# An antibody Fv against a Legionella DUF4286 domain-containing protein

Target, the DUF4286 domain-containing protein: MVVYEVNLSIDNEIYRDYKDWLDEHILEMLKFPGFLNATVMHQSIDGDSSDNQKHLTVQYQLESAEDLQNYFEEHAPKMRGDGMNRFKGRFTATRRTFEVEAVITAVNEYVNRV

Starting Fv, with heavy and light chains each numbered sequentially: VH: DVQLQESGPSLVKPSQTLSLTCSVTGDSYFFSDWSWIRKFPGNRLEYMGYVFYDESTYYNPSLKSRISITRDTSKNQYYLDLNSVTTEDTATYYCANYSLSYWGQGTLVTVSA VL: DIVLTQSPATLSVTPGNSVSLSCRASQSVRMFFHWYQQKSHESPRLLIKYTSMLQSGIPSRFSGSGSGTDFTLSINSVETEDFGMYFCQQDLLPSYTFGGGTKLEIK

Predicted starting complex, target first:
């Protein structure tokens, strides 16, 4: 299991429009083989809040490194190009990949409250 | 707000090429990628294909040898060409965005001798 | 192609009653499943995106549920403006497909 992480810095002026596009873009990403889910996080602590930007992180969980490599080879240029075509120069993205070593959970602490 | 309007002939003879234009106005976020859909008599919907911002296309395999979807970004227009039509191509034709959340009014095209 | 089978073909209901429309996919479409309404002389209108995501401007009496291969559109307390055709659609694969439709009509 692997994680593909995209860290976004987005100009405030276009943030609403970018987020609307991003929500659909994430769902299109999840159609590719091996993509299991996406976690979307906004940065809660911003050391440079005067930069006039919003900061988001999207983490995609995938079944395998092979699935992620296939995405990079077959689809990534088009998917990255879509954002660049729409929002040229108004956002930046940095990317990391992780192999998941362990998922540690608190057993029997989840309760469905009604 | 996005608005789509189909235009073209309402009557086409068999063996001719059906040519339609979709004109798009409004919010630019959804103008990169466009679809064509048709609705046959009897309420059956068929997805025909799309064109992306980079001019790459997808065509329904049932139409692959007959269909062409193109774009003119400077005019904000998208085009459908369907070659060698028969009476079975009689339908209402819609343009829509890629995710099918915005649709044109539709235009009825009748193919008859 | 992924075949979507809608049932029933026609559903007669008295306004104020609740209904459910069914759509089954020939293989899993995960959550990439959507519902449209089409009234006479109108274009299709997106109601529900991604199985259960109610679209802006759509009354809260509409809801969607299901997963994988079995999906349901529910309308609580049907109003006279709700009568018309309803279509399901999948977009997991680029070969998007639609169901055959359910006609909702006054009883």
């Amino acid at each position: 299991m692997v994680v593909y992480e995209v860290n976004l810095s987005i100009d405030n002026e276009i943030y609403r429009d970018y987020k609307d596009w991003l929500d659909e873009h994430i769902l299109e990403m999840l159609k590719f083989p091996g993509f299991l889910n996406a976690t979307v996080m906004h940065q809660s602590i911003d050391g440079d809040s005067s930069d006039n930007q919003k900061h988001l992180t999207v983490q995609y969980q995938l079944e395998s490194a092979e699935d992620l490599q296939n995405y990079f080879e077959e689809h990534a240029p088009k998917m990255r190009g879509d954002g660049m075509n729409r929002f040229k120069g108004r956002f930046t993205a940095t990317r990391r990949t992780f192999e998941v070593e362990a998922v540690i959970t608190a057993v029997n602490e989840y309760v469905n409250r009604v | 707000d996005v608005q789509l309007q189909e235009s073209g002939p309402s009557l086409v003879k068999p063996s001719q090429t059906l040519s339609l234009t979709c004109s798009v106005t409004g919010d630019s976020y959804f103008f990169s990628d466009w679809s064509w859909i048709r609705k046959f008599p009897g309420n059956r919907l068929e997805y025909m294909g799309y064109v992306f911002y980079d001019e790459s296309t997808y065509y329904n395999p049932s139409l692959k040898s007959r269909i062409s979807i193109t774009r003119d970004t400077s005019k904000n227009q998208y085009y459908l060409d369907l070659n060698s039509v028969t009476t079975e191509d009689t339908a209402t034709y819609y343009c829509a965005n890629y995710s099918l959340s915005y649709w044109g009014q539709g235009t009825l095209v009748t193919v008859s001798a | 192609d992924i075949v979507l089978t809608q049932s029933p073909a026609t559903l007669s209901v008295t306004p104020g009653n609740s209904v459910s429309l069914s759509c089954r996919a020939s293989q899993s479409v995960r959550m990439f499943f959507h519902w449209y309404q089409q009234k006479s002389h109108e274009s299709p209108r997106l109601l529900i995106k991604y199985t259960s995501m109610l679209q802006s401007g759509i009354p809260s009496r509409f809801s969607g549920s299901g997963s994988g291969t079995d999906f349901t559109l529910s309308i609580n307390s049907v109003e006279t403006e709700d009568f018309g055709m309803y279509f399901c659609q999948q977009d997991l694969l680029p070969s998007y497909t639609f169901g055959g439709g359910t006609k909702l009509e006054i009883k």

Nothing here was tested at the bench, so all structures and effects on binding are computed predictions.

## Light CDR3 and the heavy-chain loops

The first variant combines heavy Ser56Gly and Ser99Asp with light Asp91Gln and Leu92Gln, and is predicted to bind far more weakly than the start. In the starting design, light Asp91 holds target Lys31 through a salt bridge and a backbone hydrogen bond, with light Leu92 resting against the same lysine. Heavy Ser56 hydrogen bonds to target Lys78, and heavy Ser99 grazes target Glu24. The variant cannot be placed reliably, so lost attraction to the lysines and a new acid near Glu24 are only candidate explanations.

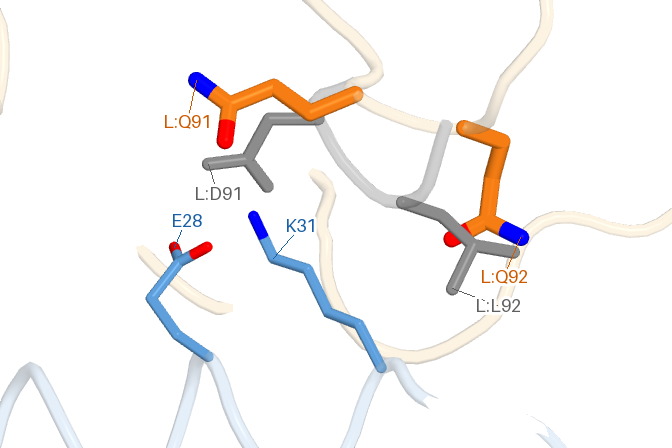
Light Asp91Gln and Leu92Gln near target Glu28 and Lys31, overlaid on the earlier pose, with old side chains gray, new ones orange and target residues blue. Here and below, any dashes link polar atoms that lie close in one sampled model; some don't hold up in repeat predictions, and the text doesn't count them.

Heavy Tyr29Trp and Tyr53Gly, together with light Phe32Gln and Leu92Trp, are expected to reduce affinity sharply. Again no dependable complex emerges. Heavy Tyr53 had lain along target Gly81, Asp82 and Asn85, while light Phe32 covered target Leu27, Leu30 and Lys31. Removing both rings plausibly costs much buried surface, though either new tryptophan could also be too bulky.

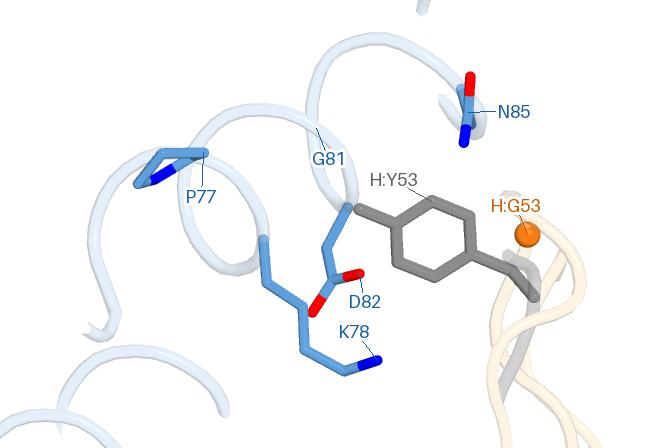
Heavy Tyr53Gly beside target Pro77, Lys78, Gly81, Asp82 and Asn85.

With heavy Tyr29Val and Phe52Trp, predicted affinity is lower. Heavy Tyr29 had made a backbone hydrogen bond to target Arg86, and heavy Phe52 had leaned on target Lys78. The new binding mode is too uncertain to show which mutation matters, and the start remains the running best.

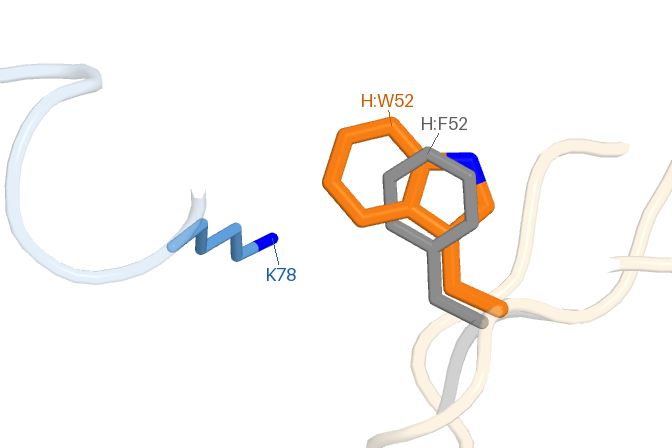
Heavy Phe52Trp next to target Lys78.

Heavy Tyr53Phe, on its own, is predicted to be advantageous and becomes the running best. The tyrosine had hydrogen bonded to the backbone of target Lys78 and Asp82. Without the hydroxyl, the Fv shifts and the ring settles against target Arg86, while heavy Phe31 gains contact with target Asp17 and Arg86. Heavy Asp33 is no longer close to the like charge of target Asp82. These changes apparently outweigh losing the hydrogen bond from heavy Ser56 to target Lys78 and the salt bridge from light Lys49 to target Glu24.

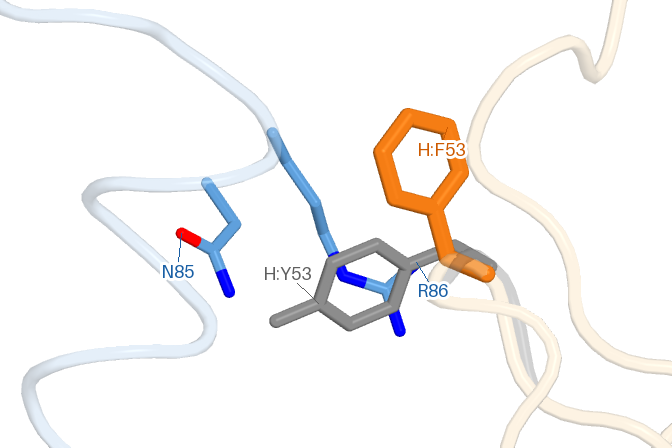
Heavy Tyr53Phe near target Asn85 and Arg86, with the old binder overlaid on the new pose.

Next come heavy Phe31Tyr and Asp33Thr with light Asp91Leu and Leu92Val, and predicted affinity decreases steeply. No trustworthy pose remains to inspect. Neither replacement for an aspartate can keep its salt bridge, heavy Asp33 to target Arg86 or light Asp91 to target Lys31. The variant also adds a hydroxyl to a ring that had nestled among target Asp17, Arg86 and Phe87.

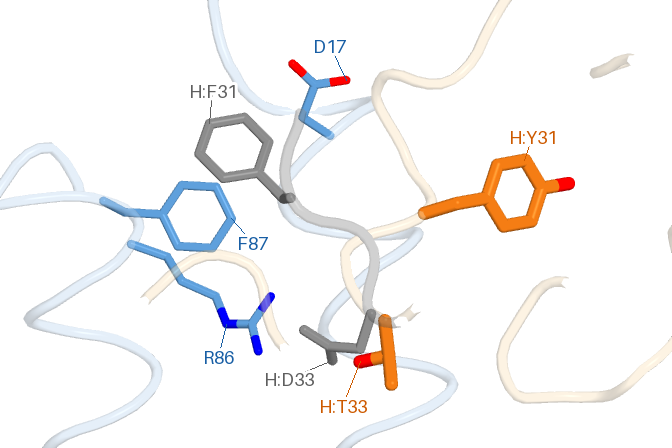
Heavy Phe31Tyr and Asp33Thr near target Asp17, Arg86 and Phe87, overlaid on the earlier pose.

The heavy-chain trio Phe52Arg, Phe53Leu and Asn97Met is predicted to be severely damaging. Heavy Phe53 had been lying against target Arg86, with heavy Phe52 just reaching it and heavy Asn97 skimming target Glu24. Trading flat rings for a leucine and a positive charge may suit that arginine poorly, but the modelled placement is too unsure to tell.

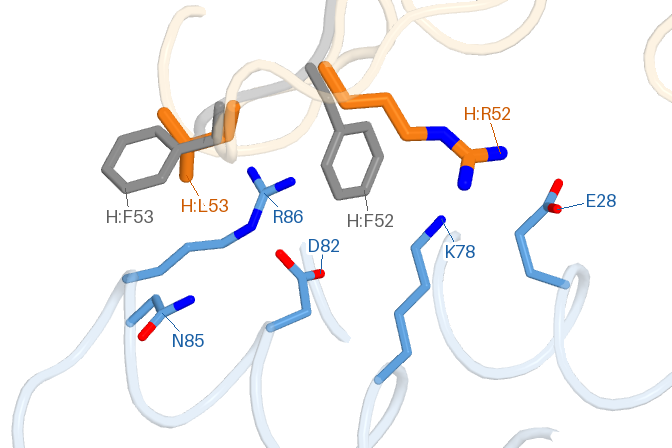
Heavy Phe52Arg and Phe53Leu with target Glu28, Lys78, Asp82, Asn85 and Arg86, overlaid on the earlier pose.

## Charged and polar contacts across the site

Heavy Asp33Asn and Asn97Asp plus light Tyr96Val are expected to enhance affinity, and all three are carried forward. Heavy residue 33 exchanges its salt bridge with target Arg86 for a hydrogen bond to target Asp82. An amide can donate to that carboxylate, whereas an aspartate would repel it. The pose shifts again: heavy Tyr29 moves onto target Arg86 and Phe87, heavy Phe30 meets target Asp17, and heavy Phe31 largely lets go. Heavy Asp97 and light Val96 make no lasting target contact, but they could influence loop shape, so the credit cannot be divided.

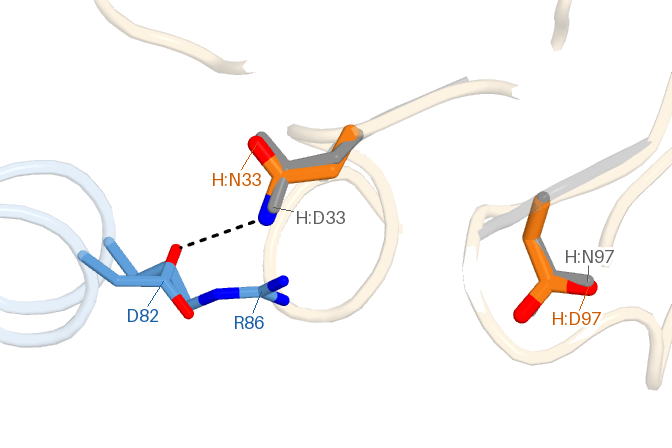
Heavy Asp33Asn and Asn97Asp with target Asp82 and Arg86, the old binder overlaid on the new pose.

For heavy Asp27Glu with Asp54Lys, predicted affinity is much lower. Heavy Asp27 had been close to target Asp17, a repulsion that glutamate would not obviously relieve. Heavy Asp54 had only brushed target Lys78, where a lysine would bring two positive charges together. Both ideas are inferred from the running best, since the variant finds no convincing pose.

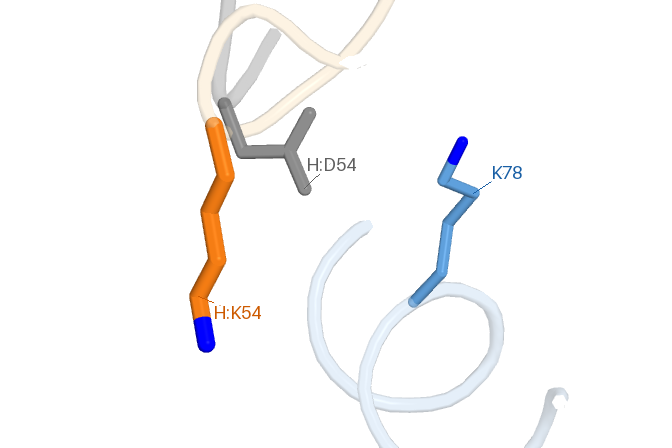
Heavy Asp54Lys beside target Lys78, overlaid on the earlier pose.

Pairing heavy Phe52Leu with light Asp91Arg gives a variant predicted to bind much more weakly. Its position on the target is unresolved. Heavy Phe52 had offered a ring to target Lys78, and light Asp91 had been salt bridged to target Lys31 while sitting near target Glu28. Arginine might complement that glutamate, but it would face the lysine with a like charge.

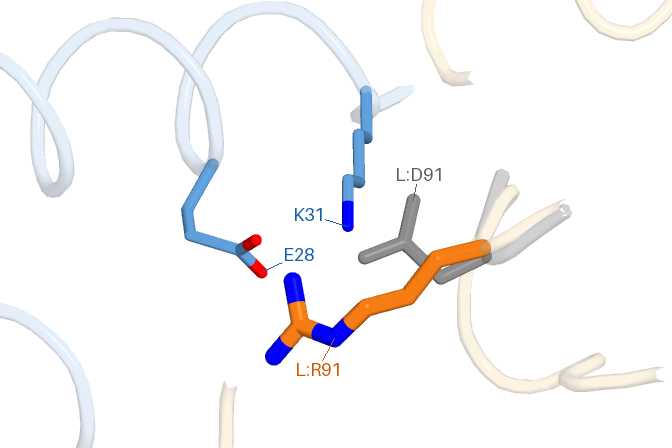
Light Asp91Arg near target Glu28 and Lys31, overlaid on the earlier pose.

Heavy Tyr29Ile with light Asp91Tyr is expected to reduce affinity greatly, and again the complex is poorly defined. The heavy-chain tyrosine had spanned target Asp17, Arg86 and Phe87, and the light-chain mutation removes the charge that paired with target Lys31. Light Asp91 has now been replaced by glutamine, leucine, arginine and tyrosine, always with a large predicted loss, though never alone.

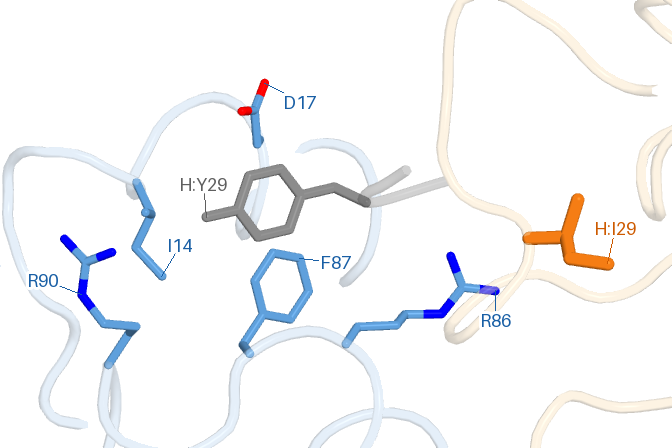
Heavy Tyr29Ile among target Ile14, Asp17, Arg86, Phe87 and Arg90, overlaid on the earlier pose.

Predicted affinity decreases with the single mutation heavy Tyr98Phe. The tyrosine hydrogen bonds to target Glu28, which phenylalanine hardly reaches. Light Tyr50 picks up a hydrogen bond to that glutamate, apparently without making up the difference. Unlike the hydroxyl at heavy position 53, this one seems worth keeping, probably because it is a well-placed donor for a carboxylate.

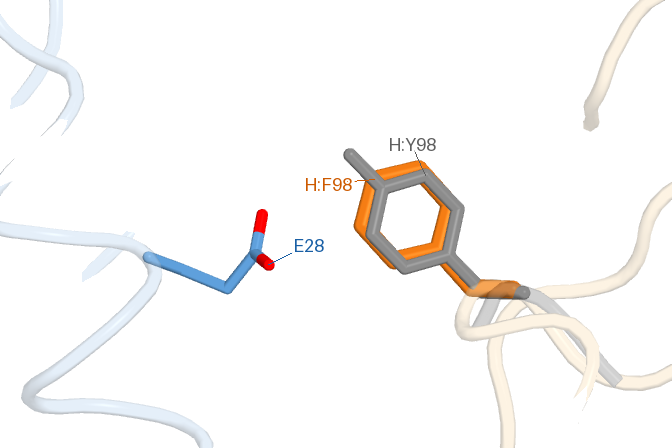
Heavy Tyr98Phe beside target Glu28.

## Heavy CDR1, heavy CDR2 and their neighbors

A variant with heavy Phe30Ser, Phe31Leu and Ser99His and light Met53Arg is predicted to bind more tightly, and it becomes the running best. Heavy His99 lies against target Glu24 and Glu28, where serine had only grazed Glu24, and a larger polar ring plausibly suits that acidic stretch of helix. Heavy Ser30 gives up contact with target Asp17 but keeps the backbone hydrogen bond to target Arg86, which needs no aromatic side chain. Heavy Leu31 and light Arg53 make only marginal contacts, and heavy Tyr29 moves from target Arg86 toward Ile14. The histidine is an appealing explanation, but no variant isolates it.

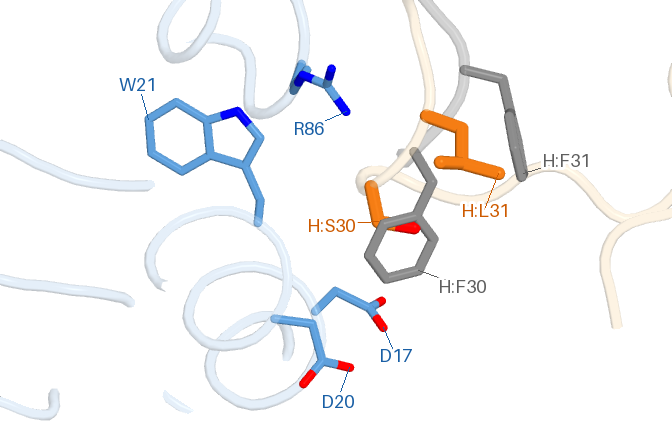
Heavy Phe30Ser and Phe31Leu with target Asp17, Asp20, Trp21 and Arg86.

Combining heavy Tyr29Leu and Ser32Val with light Met31Thr and Arg53Leu is predicted to be damaging. Heavy Leu29 keeps contact with target Asp17 but loses target Ile14, Phe87 and the backbone hydrogen bond to Arg86. Heavy Val32 rests on target Arg86 much as serine did, and both light-chain positions lose their faint contact with target Leu27. The interface thins in several places, so no single mutation can be blamed.

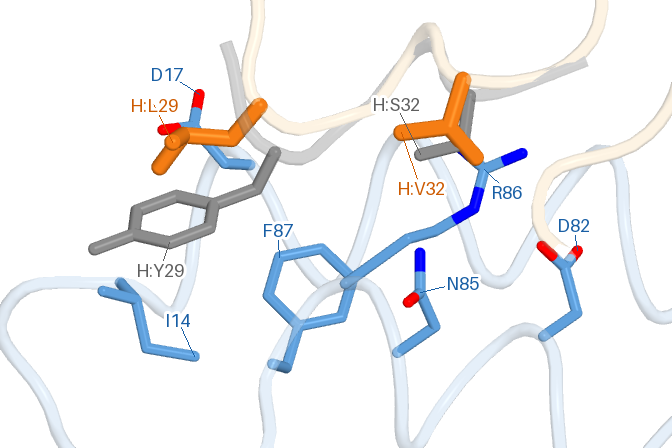
Heavy Tyr29Leu and Ser32Val with target Ile14, Asp17, Asp82, Asn85, Arg86 and Phe87.

With heavy Phe52Trp and light Gln55Val, predicted affinity increases, and both join the running best. Phenylalanine had reached only target Lys78, whereas the broader indole also covers target Met79 and Asp82. Light position 55 stays clear of the target before and after, making the tryptophan the likelier contributor, though an indirect effect is possible. The same tryptophan fared worse alongside heavy Tyr29Val in the starting design, so its value may depend on its surroundings.

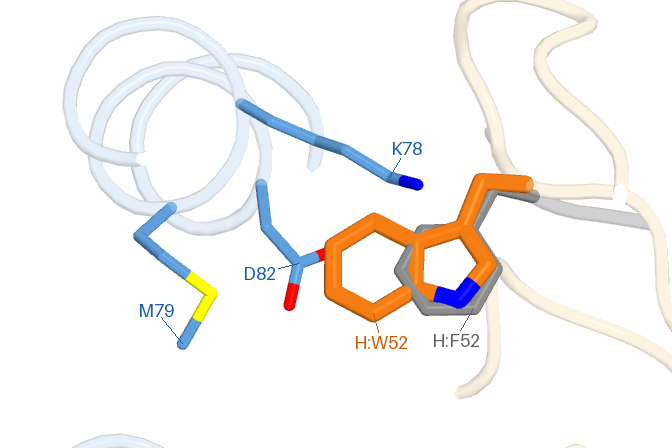
Heavy Phe52Trp against target Lys78, Met79 and Asp82.

Heavy Ser32Asn, Phe53Ile and Asp54Gln with light Phe32Trp are expected to reduce affinity. Heavy Ser32 had by now formed a hydrogen bond to target Asn85, which the asparagine does not keep. Heavy Ile53 touches only target Asn85, where the ring had also covered Gly81 and Asp82, and heavy Ser56 loses its hydrogen bond to target Lys78. There are gains, with heavy Gln54 meeting target Gly81 and light Trp32 extending to target Leu30, but they seem insufficient.

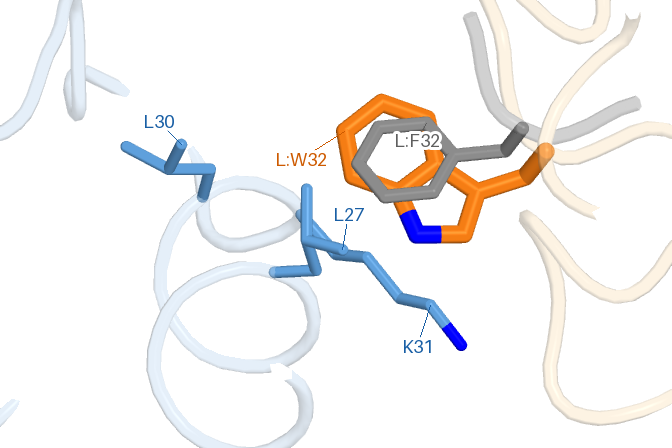
Light Phe32Trp against target Leu27, Leu30 and Lys31.

Heavy Asp54Lys, this time alone, is predicted to be strongly damaging. The aspartate had been at the very edge of contact with target Lys78. The lysine makes no stable contact, and the hydrogen bond from heavy Ser56 to that target residue disappears. Charge acts at a distance, so the acid may help hold the target lysine near this loop. That reading fits the earlier lysine variant, and also the glutamine variant, which lost the same bond.

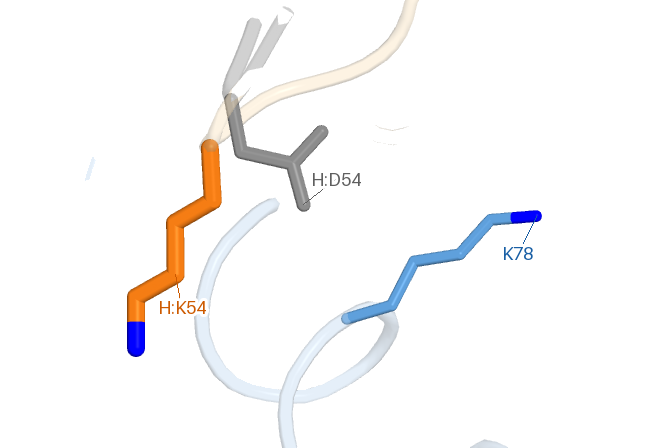
Heavy Asp54Lys near target Lys78.

Heavy Tyr29Val by itself is predicted to be tolerated, with essentially no change in affinity, and the running best stands. The tyrosine had been resting on target Arg86, and valine falls short of the target. The loop appears to compensate: heavy Asp27 forms a salt bridge with target Arg86, heavy Leu31 takes over the backbone hydrogen bond to it, and the backbone of heavy Ser30 switches to target Asn85. The ring is thus dispensable in this background, which need not hold for earlier ones.

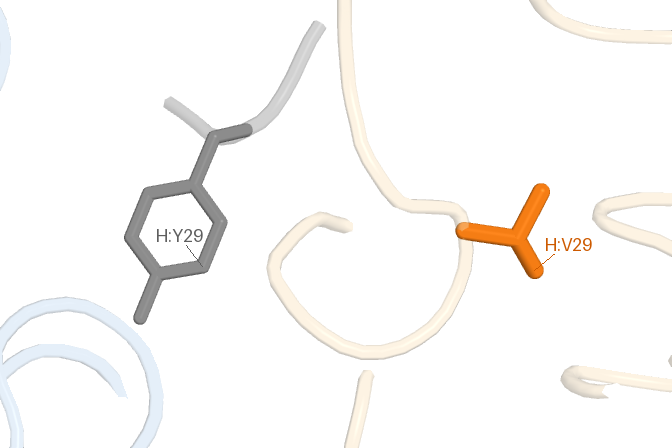
Heavy Tyr29Val, with the old binder overlaid on the new pose and no target residue near enough to draw.

## The assembled interface

The best design overall carries heavy Phe30Ser, Phe31Leu, Asp33Asn, Phe52Trp, Tyr53Phe, Asn97Asp and Ser99His, with light Met53Arg, Gln55Val and Tyr96Val. Its interface is modelled with confidence, and its predicted affinity is far higher than that of the start.

Final Fv: VH: DVQLQESGPSLVKPSQTLSLTCSVTGDSYSLSNWSWIRKFPGNRLEYMGYVWFDESTYYNPSLKSRISITRDTSKNQYYLDLNSVTTEDTATYYCADYHLSYWGQGTLVTVSA VL: DIVLTQSPATLSVTPGNSVSLSCRASQSVRMFFHWYQQKSHESPRLLIKYTSRLVSGIPSRFSGSGSGTDFTLSINSVETEDFGMYFCQQDLLPSVTFGGGTKLEIK

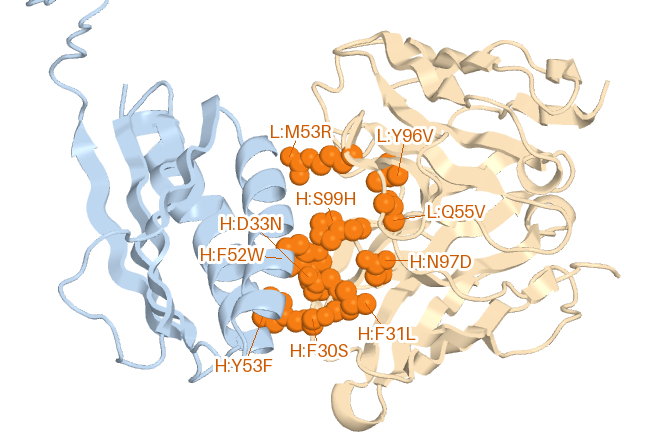
The whole final complex, with the target pale blue, the binder pale orange and side chains that differ from the start as orange spheres.

Along the helical stretch from target Lys78 to Arg86, the predictions favor broad rings framed by small polar groups. Heavy Trp52 covers target Lys78, Met79 and Asp82, and heavy Phe53 covers Gly81, Asp82 and Asn85. Heavy Ser56, Asn33 and Ser32 hydrogen bond to target Lys78, Asp82 and Asn85, respectively. Target Arg86 takes a backbone hydrogen bond from heavy CDR1, where side-chain choice appears looser.

Along the stretch from target Glu24 to Lys31, they favor hydrogen-bond donors and complementary charges around an aromatic patch. Heavy Tyr98 offers its hydroxyl to target Glu28, heavy His99 lies against Glu24 and Glu28, and light Lys49 and Tyr50 engage Glu24. Light Phe32 and Tyr50 cover target Leu27, while light Asp91 pairs with target Lys31.

The clearest things to avoid, each tested alone, are a lysine at heavy position 54 and loss of the heavy Tyr98 hydroxyl. On the evidence of combined mutations, the predictions also argue against replacing light Asp91 or giving up the rings at heavy positions 52 and 53.